Side-chain changes in a minibinder against the chi subunit of DNA polymerase III

The target was the chi subunit of DNA polymerase III from Pseudomonadota, and the starting design was a 68-residue minibinder. All structures and outcomes below were computed, and remain plausible predictions that no experiment has checked.

Target sequence: MSGDLWFYHLERSSLDEVLPELLEKTLARGWRALVRSPDAKRREAIDQLLWTWREDSFLPHGQVEAGSPERQPVLIAEDEANPNGAHCLFLLDGAEPEKPSSFDRMIVMFDGQDEMAVTDARALWKKASAEGCTVSYWRQSPEGRWEKKA

Starting design: SEEEKLIEILEKIYALMKEAKKQGLSKEEFEALLEELIEENGVENEIEVYDRLPKFLAQKRKEEEEQQ

Predicted starting complex, target first:
Amino acid sequence: MSGDLWFYHLERSSLDEVLPELLEKTLARGWRALVRSPDAKRREAIDQLLWTWREDSFLPHGQVEAGSPERQPVLIAEDEANPNGAHCLFLLDGAEPEKPSSFDRMIVMFDGQDEMAVTDARALWKKASAEGCTVSYWRQSPEGRWEKKA
Amino acid sequence: SEEEKLIEILEKIYALMKEAKKQGLSKEEFEALLEELIEENGVENEIEVYDRLPKFLAQKRKEEEEQQ
């Protein structure tokens, strides 16, 4: 019943451009984040991305395999439960969502050019809506601005 | 006070991050230096440092932008 499910339909902006900004906003509100992906190469790429993303900033983060998960405001994992006490779960590369009450917010990010990913995301959105979850679906306008479509 | 000590540590981490980025250090090289800094300063609650760091760094960035 509590918690939100958000969908980011990625088209004009890549995951590399959007994810760090969302994580920065998540941390700025005092939340912790868990970033989940079944793809090990994706997890390593994000790990490096979050170090290099800005010259004047650092988003503290680590992968579960590096140890001390409870210290990390941003934790990158394959499918571990919530080892860092995250409020927000980021679901990448088809990672499965948790029960709605498990996190304050769950964010599904998917490639809008991948027809199967879009179909799967929309099916999840319809199911969550029918079950009474608070859902938000974000898509970019032709000019690149994020607009809430549902 | 404990808050003043925490702020001093956060300031040192900010300076370390800026220098590490300027020198082109890898994430792993920076993390090693960060661990040394934390140990040298006798940090008792590392979780609090890590939780406070994102907001602290964002504030420092805004302050520098306002002075330009």
């Amino acid at each position: 019943m509590s918690g939100d499910l958000w969908f980011y339909h990625l088209e004009r902006s890549s995951l590399d451009e959007v994810l760090p900004e969302l994580l920065e906003k998540t941390l700025a509100r005092g939340w912790r984040a868990l970033v989940r992906s079944p793809d090990a190469k994706r997890r390593e790429a994000i790990d490096q991305l979050l170090w290099t993303w800005r010259e004047d900033s650092f988003l503290p983060h680590g992968q579960v395999e590096a140890g001390s998960p409870e210290r990390q405001p941003v934790l990158i994992a394959e499918d571990e439960a919530n080892p860092n006490g995250a409020h927000c779960l980021f679901l990448l590369d088809g990672a499965e969502p948790e029960k709605p009450s498990s996190f304050d917010r769950m964010i599904v990010m998917f490639d809008g050019q991948d027809e199967m990913a879009v179909t799967d995301a929309r099916a999840l959105w319809k199911k969550a809506s029918a079950e009474g979850c608070t859902v938000s679906y974000w898509r970019q306008s032709p000019e690149g601005r994020w607009e809430k479509k549902a | 006070s404990e808050e003043e000590k925490l702020i001093e540590i956060l300031e040192k981490i900010y300076a370390l991050m800026k220098e590490a980025k300027k020198q082109g250090l890898s994430k792993e090289e920076f993390e090693a230096l960060l661990e040394e800094l934390i140990e040298e300063n006798g940090v008792e609650n590392e979780i609090e440092v890590y939780d406070r760091l994102p907001k602290f760094l964002a504030q420092k960035r805004k302050e520098e932008e306002e002075q330009q």

The binder's three helices lay over a site made largely of target loops. Binder A20, K21, K27 and F30 gathered around target W51, and K21 also hydrogen-bonded to the backbone of target W51, R54 and S57. Binder F30, L53 and L57 met target F58, while binder Y50, L53 and P54 covered target P60. Salt bridges joined binder K27 to target D47, binder E35 and E46 to target R71, binder D51 to target R32, and binder R61 to target E24.

Each variant carried one or two changes to the binder and was compared with the template, the best design up to that point.

1. With K21N and L53A, predicted affinity decreased sharply. In helix 1, K21 had bonded to the target's backbone, and in helix 3, L53 had rested against target F58 and P60. The model could not place this variant reliably. Both replacements were shorter, so lost polar reach or lost hydrophobic contact could have been responsible.

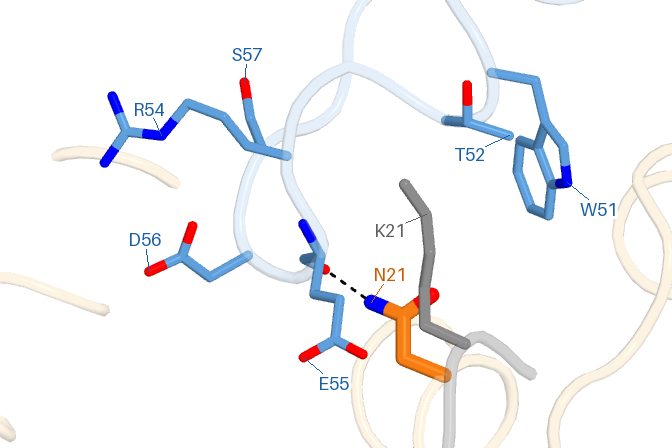
Binder K21N beside target W51 and the R54–S57 loop, with the old side chain gray, the new one orange and target residues blue. In every panel, a dashed line is a polar contact in that particular model; a bond that most other predictions lack is treated as absent in the text.

2. The variant carrying F30L and K55R scored far below the template. F30, in helix 2, had spanned target W51 and F58, whereas K55, in helix 3, had only grazed target A28. No dependable binding mode emerged. Removing a ring from between two aromatic residues seemed the likelier cause, although neither change was tested alone.

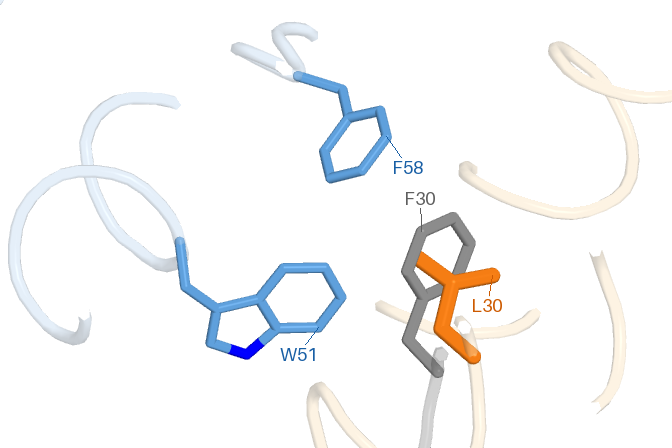
Binder F30L with target W51 and F58.

3. E31K made the design less likely to bind, by the model. The glutamate in helix 2 had been in marginal contact with target H61, and the lysine formed a hydrogen bond to that residue's backbone. The added bond did not explain the decline.

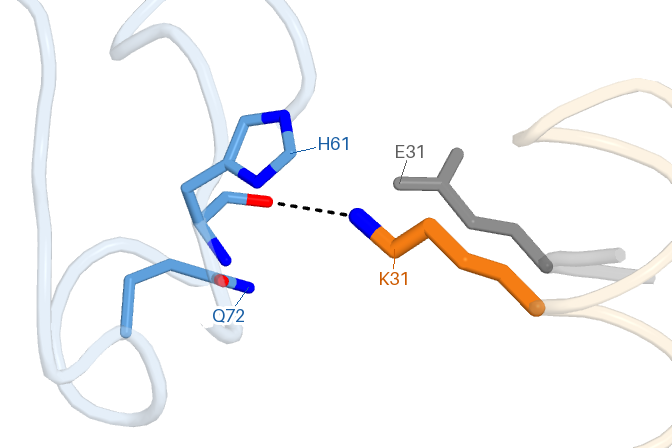
Binder E31K with target H61 and Q72.

4. Predicted affinity decreased with L34V. The helix 2 leucine had brushed target F58, but the shorter valine kept no lasting contact with the target. Binder M17 and K27 came against F58, and K27 bonded to the backbone of target H61. These gains apparently did not offset valine's shorter reach or its weaker preference for helices.

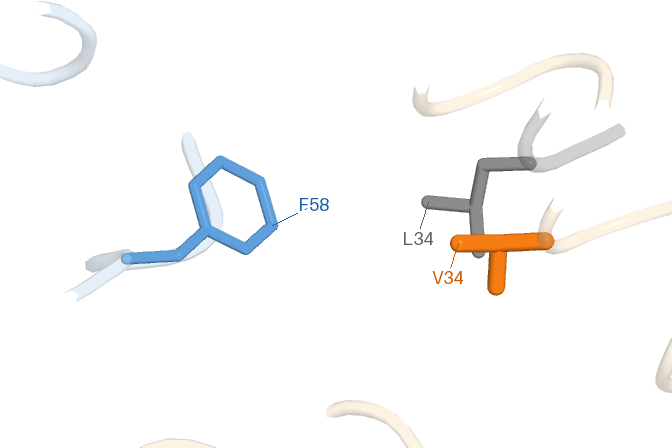
Binder L34V with target F58.

5. F30L combined with Y50R scored well below the template. F30 had contacted target W51 and F58, and Y50, in helix 3, had lain across target P60, R71 and P73. The model found no convincing arrangement for the variant. Besides the loss of two rings, a positive charge introduced near target R71 may have contributed.

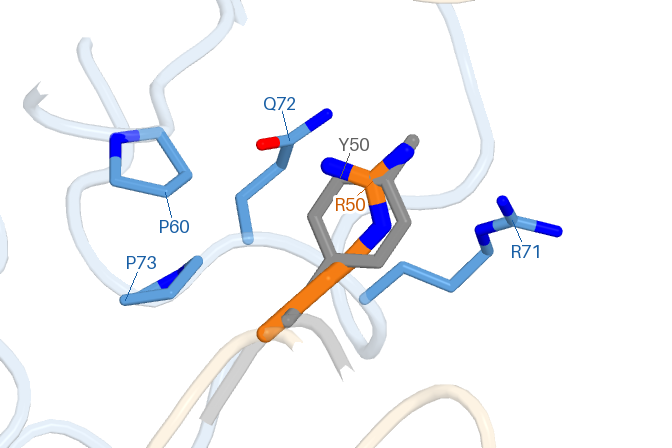
Binder Y50R with target P60, R71, Q72 and P73.

6. K21N alone made binding much less likely, by the model. As in variant 1, the complex could not be modelled with confidence, so this change sufficed without L53A. Lysine had laid its hydrocarbon stem against target W51 and E55 while donating hydrogen bonds to the target's backbone. Asparagine, short and neutral, probably could not do both.

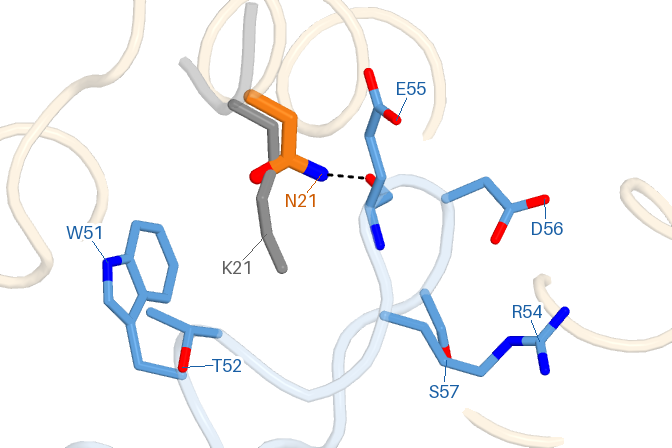
Binder K21N with target W51, T52 and the R54–S57 loop.

7. L57K brought a large decrease in predicted affinity. The helix 3 leucine had leaned on target F58, and with lysine the binder's placement became uncertain. A charged group was presumably costly to bury against this hydrophobic patch.

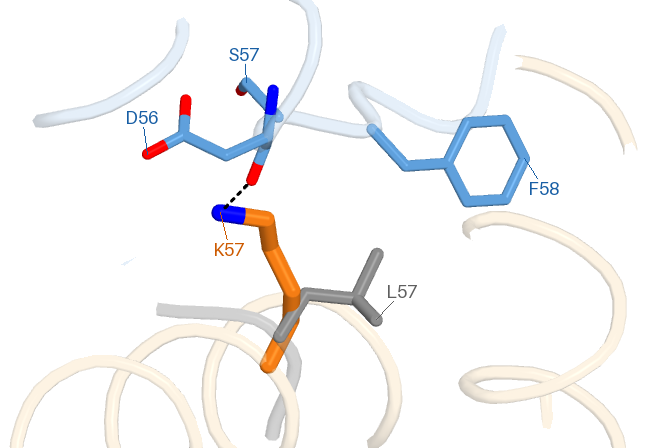
Binder L57K with target D56, S57 and F58.

8. Together, Y14W and L57F scored above the template. In helix 1, Y14 had made no persistent contact, whereas tryptophan lightly touched target D56. Phenylalanine kept the leucine's contact with target F58. Binder L34 also settled against F58, and binder R61 bonded to the backbone of target D56. Closer enclosure of F58 was a plausible explanation, but the credit could not be divided. Both changes entered the template.

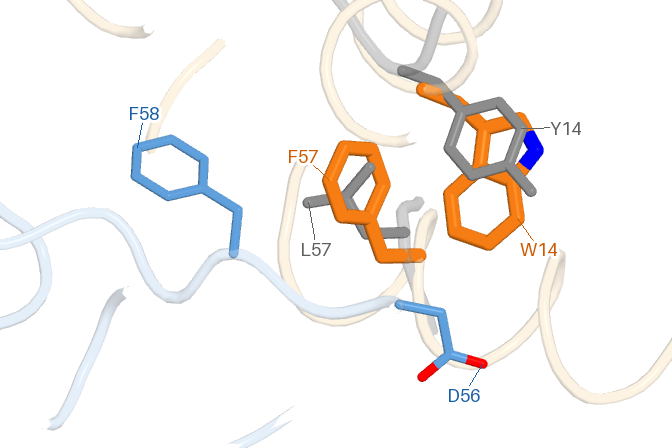
Binder L57F and Y14W with target D56 and F58.

9. With E46Y and R61T, both in helix 3, the design was less likely to bind, by the model. Tyrosine touched target R71 but could not keep the glutamate's salt bridge. Threonine only skimmed target D56, giving up the arginine's backbone bond there and its salt bridge to target E24. Binder I47 gained contact with target E70, while binder L34 left target F58. The lost charge pairs probably outweighed any relief from removing a positive charge near target R54.

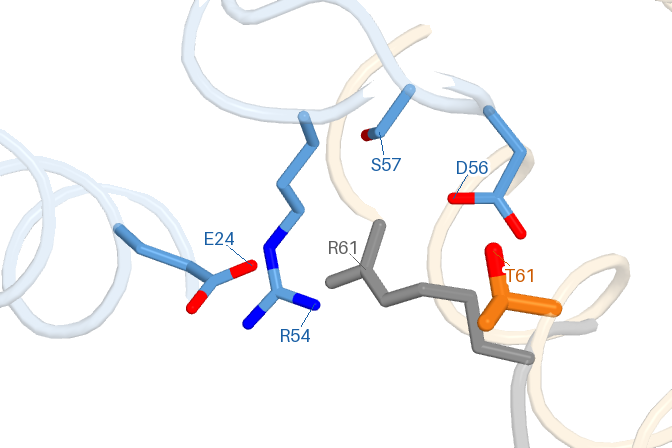
Binder R61T with target E24, R54, D56 and S57.

10. Predicted affinity decreased steeply with P54V and F57I in helix 3. Valine retained the proline's contacts with target L27 and P60 and added P73, and isoleucine still met target F58. Binder M17, however, shifted from target D56 to F58, binder L34 lost F58, and binder R61 lost its backbone bond to target D56. Either change may have altered how the helix sat, and the contacts alone hardly accounted for so large a decline.

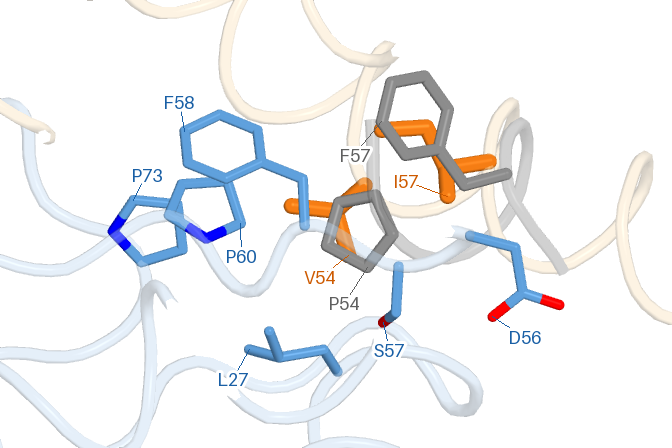
Binder P54V and F57I with target L27, D56, S57, F58, P60 and P73.

11. E2K with L53I increased predicted affinity. Position 2, in helix 1, had no regular contact with the target before or after, and isoleucine met target F58 and P60 as leucine had. The contacts left the gain unexplained; a subtler fit or the altered charge could have contributed. Both changes were carried forward.

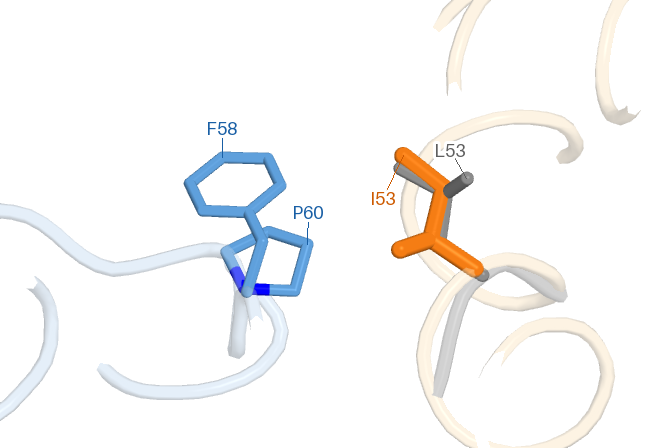
Binder L53I with target F58 and P60.

12. M17Y scored far below the template. The helix 1 methionine had rested on target D56, while tyrosine also reached target W51 and F58 and bonded to the backbone of S57. Meanwhile, binder A20 lost target W51, and binder K21 lost its backbone bonds to target R54 and S57. The bulky ring appeared to make its contacts at the expense of more valuable ones.

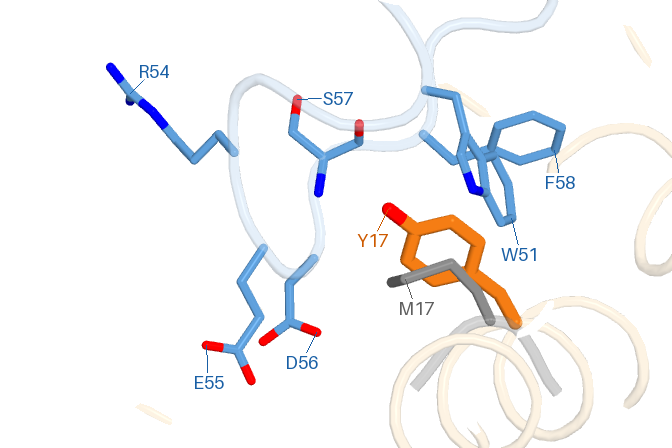
Binder M17Y with target W51 and the R54–F58 loop.

13. K21E and E31Q left the design far less likely to bind, by the model. Glutamate replaced the lysine's network with a backbone bond to target D56, whose negative charge lay close by. Glutamine 31 exchanged faint contact with target H61 for faint contact with F58 and R71. Binder K18 paired with target D56, but binder A20 and L25 lost target W51, and binder E28 lost target Q48. Given variant 6, the loss of lysine 21 was the likelier cause.

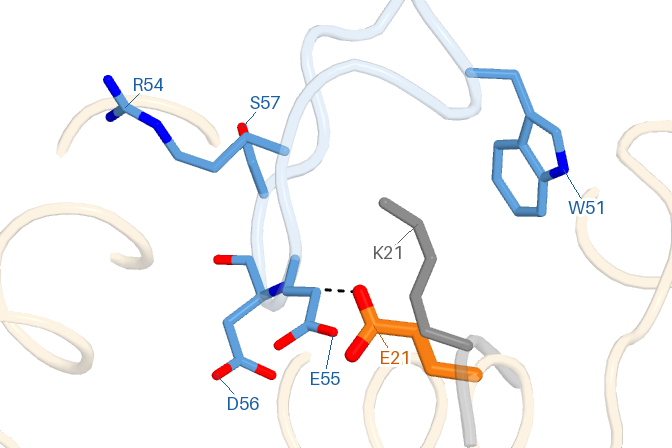
Binder K21E with target W51 and the R54–S57 loop.

14. A large decrease in predicted affinity followed K21G and I47T. Glycine removed the side chain that had held the target's loop, and threonine replaced a helix 3 isoleucine that had touched target E70. No trustworthy complex was obtained. This agreed with the other replacements of K21, although the effect of I47T remained unknown.

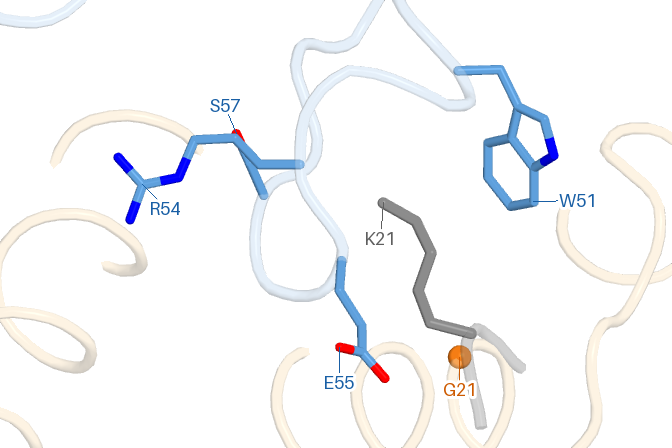
Binder K21G with target W51, R54, E55 and S57.

15. The variant with I53N and R61S scored much lower than the template. Asparagine lost the isoleucine's contacts with target F58 and P60. Serine lost the salt bridge to target E24 and scarcely reached D56. Binder M17 moved from target D56 to F58, binder L34 left F58, and binder E35 parted from target R71. Weakening both a hydrophobic and a charged anchor probably loosened helix 3.

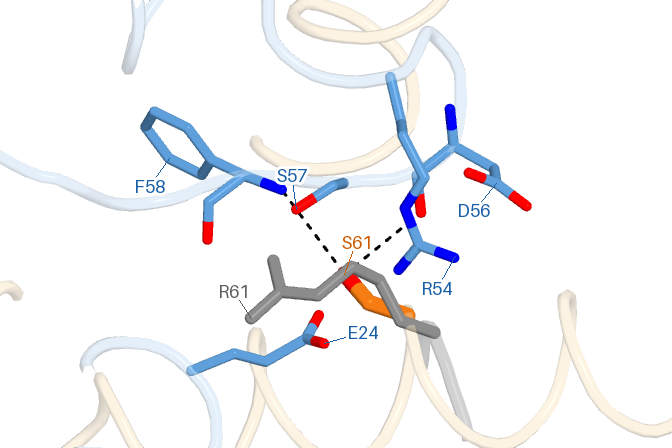
Binder R61S with target E24, R54, D56, S57 and F58, the old binder superimposed on the new pose.

16. A58V made binding more likely, by the model. The helix 3 alanine had not consistently reached the target, whereas valine lay against target E24. Binder W14 and K55 closed on target D56 and A28, respectively, and binder R61 added a salt bridge to D56, although binder E28 lost its bond to target Q48. The larger side chain seemed to fill space at the interface's edge, and the change was kept.

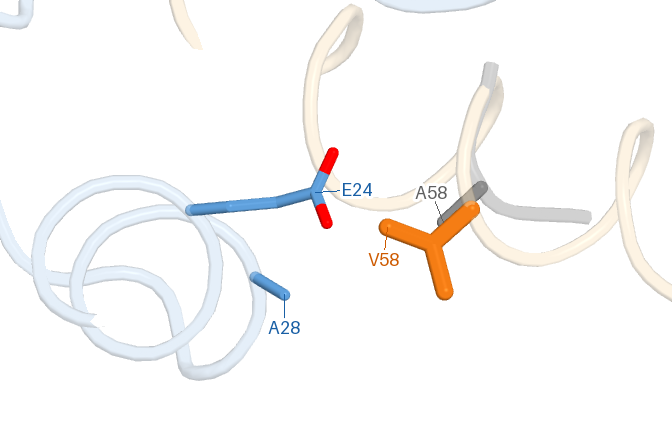
Binder A58V with target E24 and A28.

Variant 16 was the best design overall. It carried E2K, Y14W, L53I, L57F and A58V, scored far above the starting design, and had a confidently predicted interface.

Final design: SKEEKLIEILEKIWALMKEAKKQGLSKEEFEALLEELIEENGVENEIEVYDRIPKFFVQKRKEEEEQQ

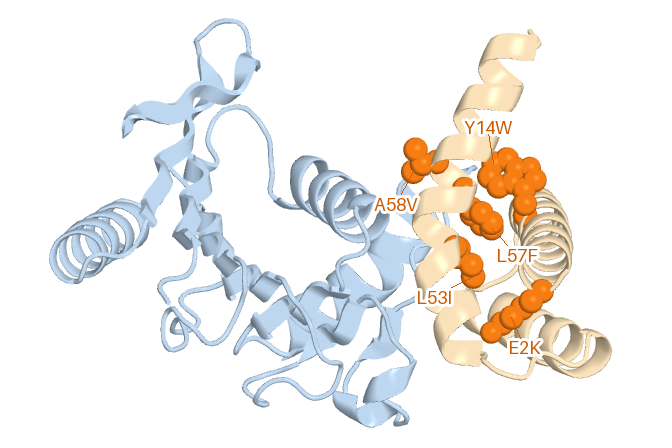
The whole final complex, with the target pale blue, the binder pale orange and side chains that differ from the start shown as orange spheres.

For this target, the predictions favored a lysine at binder position 21 to grip the backbone between target W51 and S57, with methionine rather than tyrosine beside it at 17. They favored hydrophobic cover for target W51, F58 and P60, supplied by binder F30, L34, Y50, I53, P54 and F57, and a valine at 58 against target E24. At the rim, the best design paired binder R61 with target E24 and D56, and binder E46 with target R71. Only binder positions 17, 21, 31, 34, 57 and 58 were changed singly, so the evidence elsewhere came from paired changes. The predictions weighed against replacing K21 or crowding it, putting lysine at 31 or 57, and shortening the side chains around target F58. Extra contacts did not by themselves increase predicted affinity, particularly when existing ones were displaced.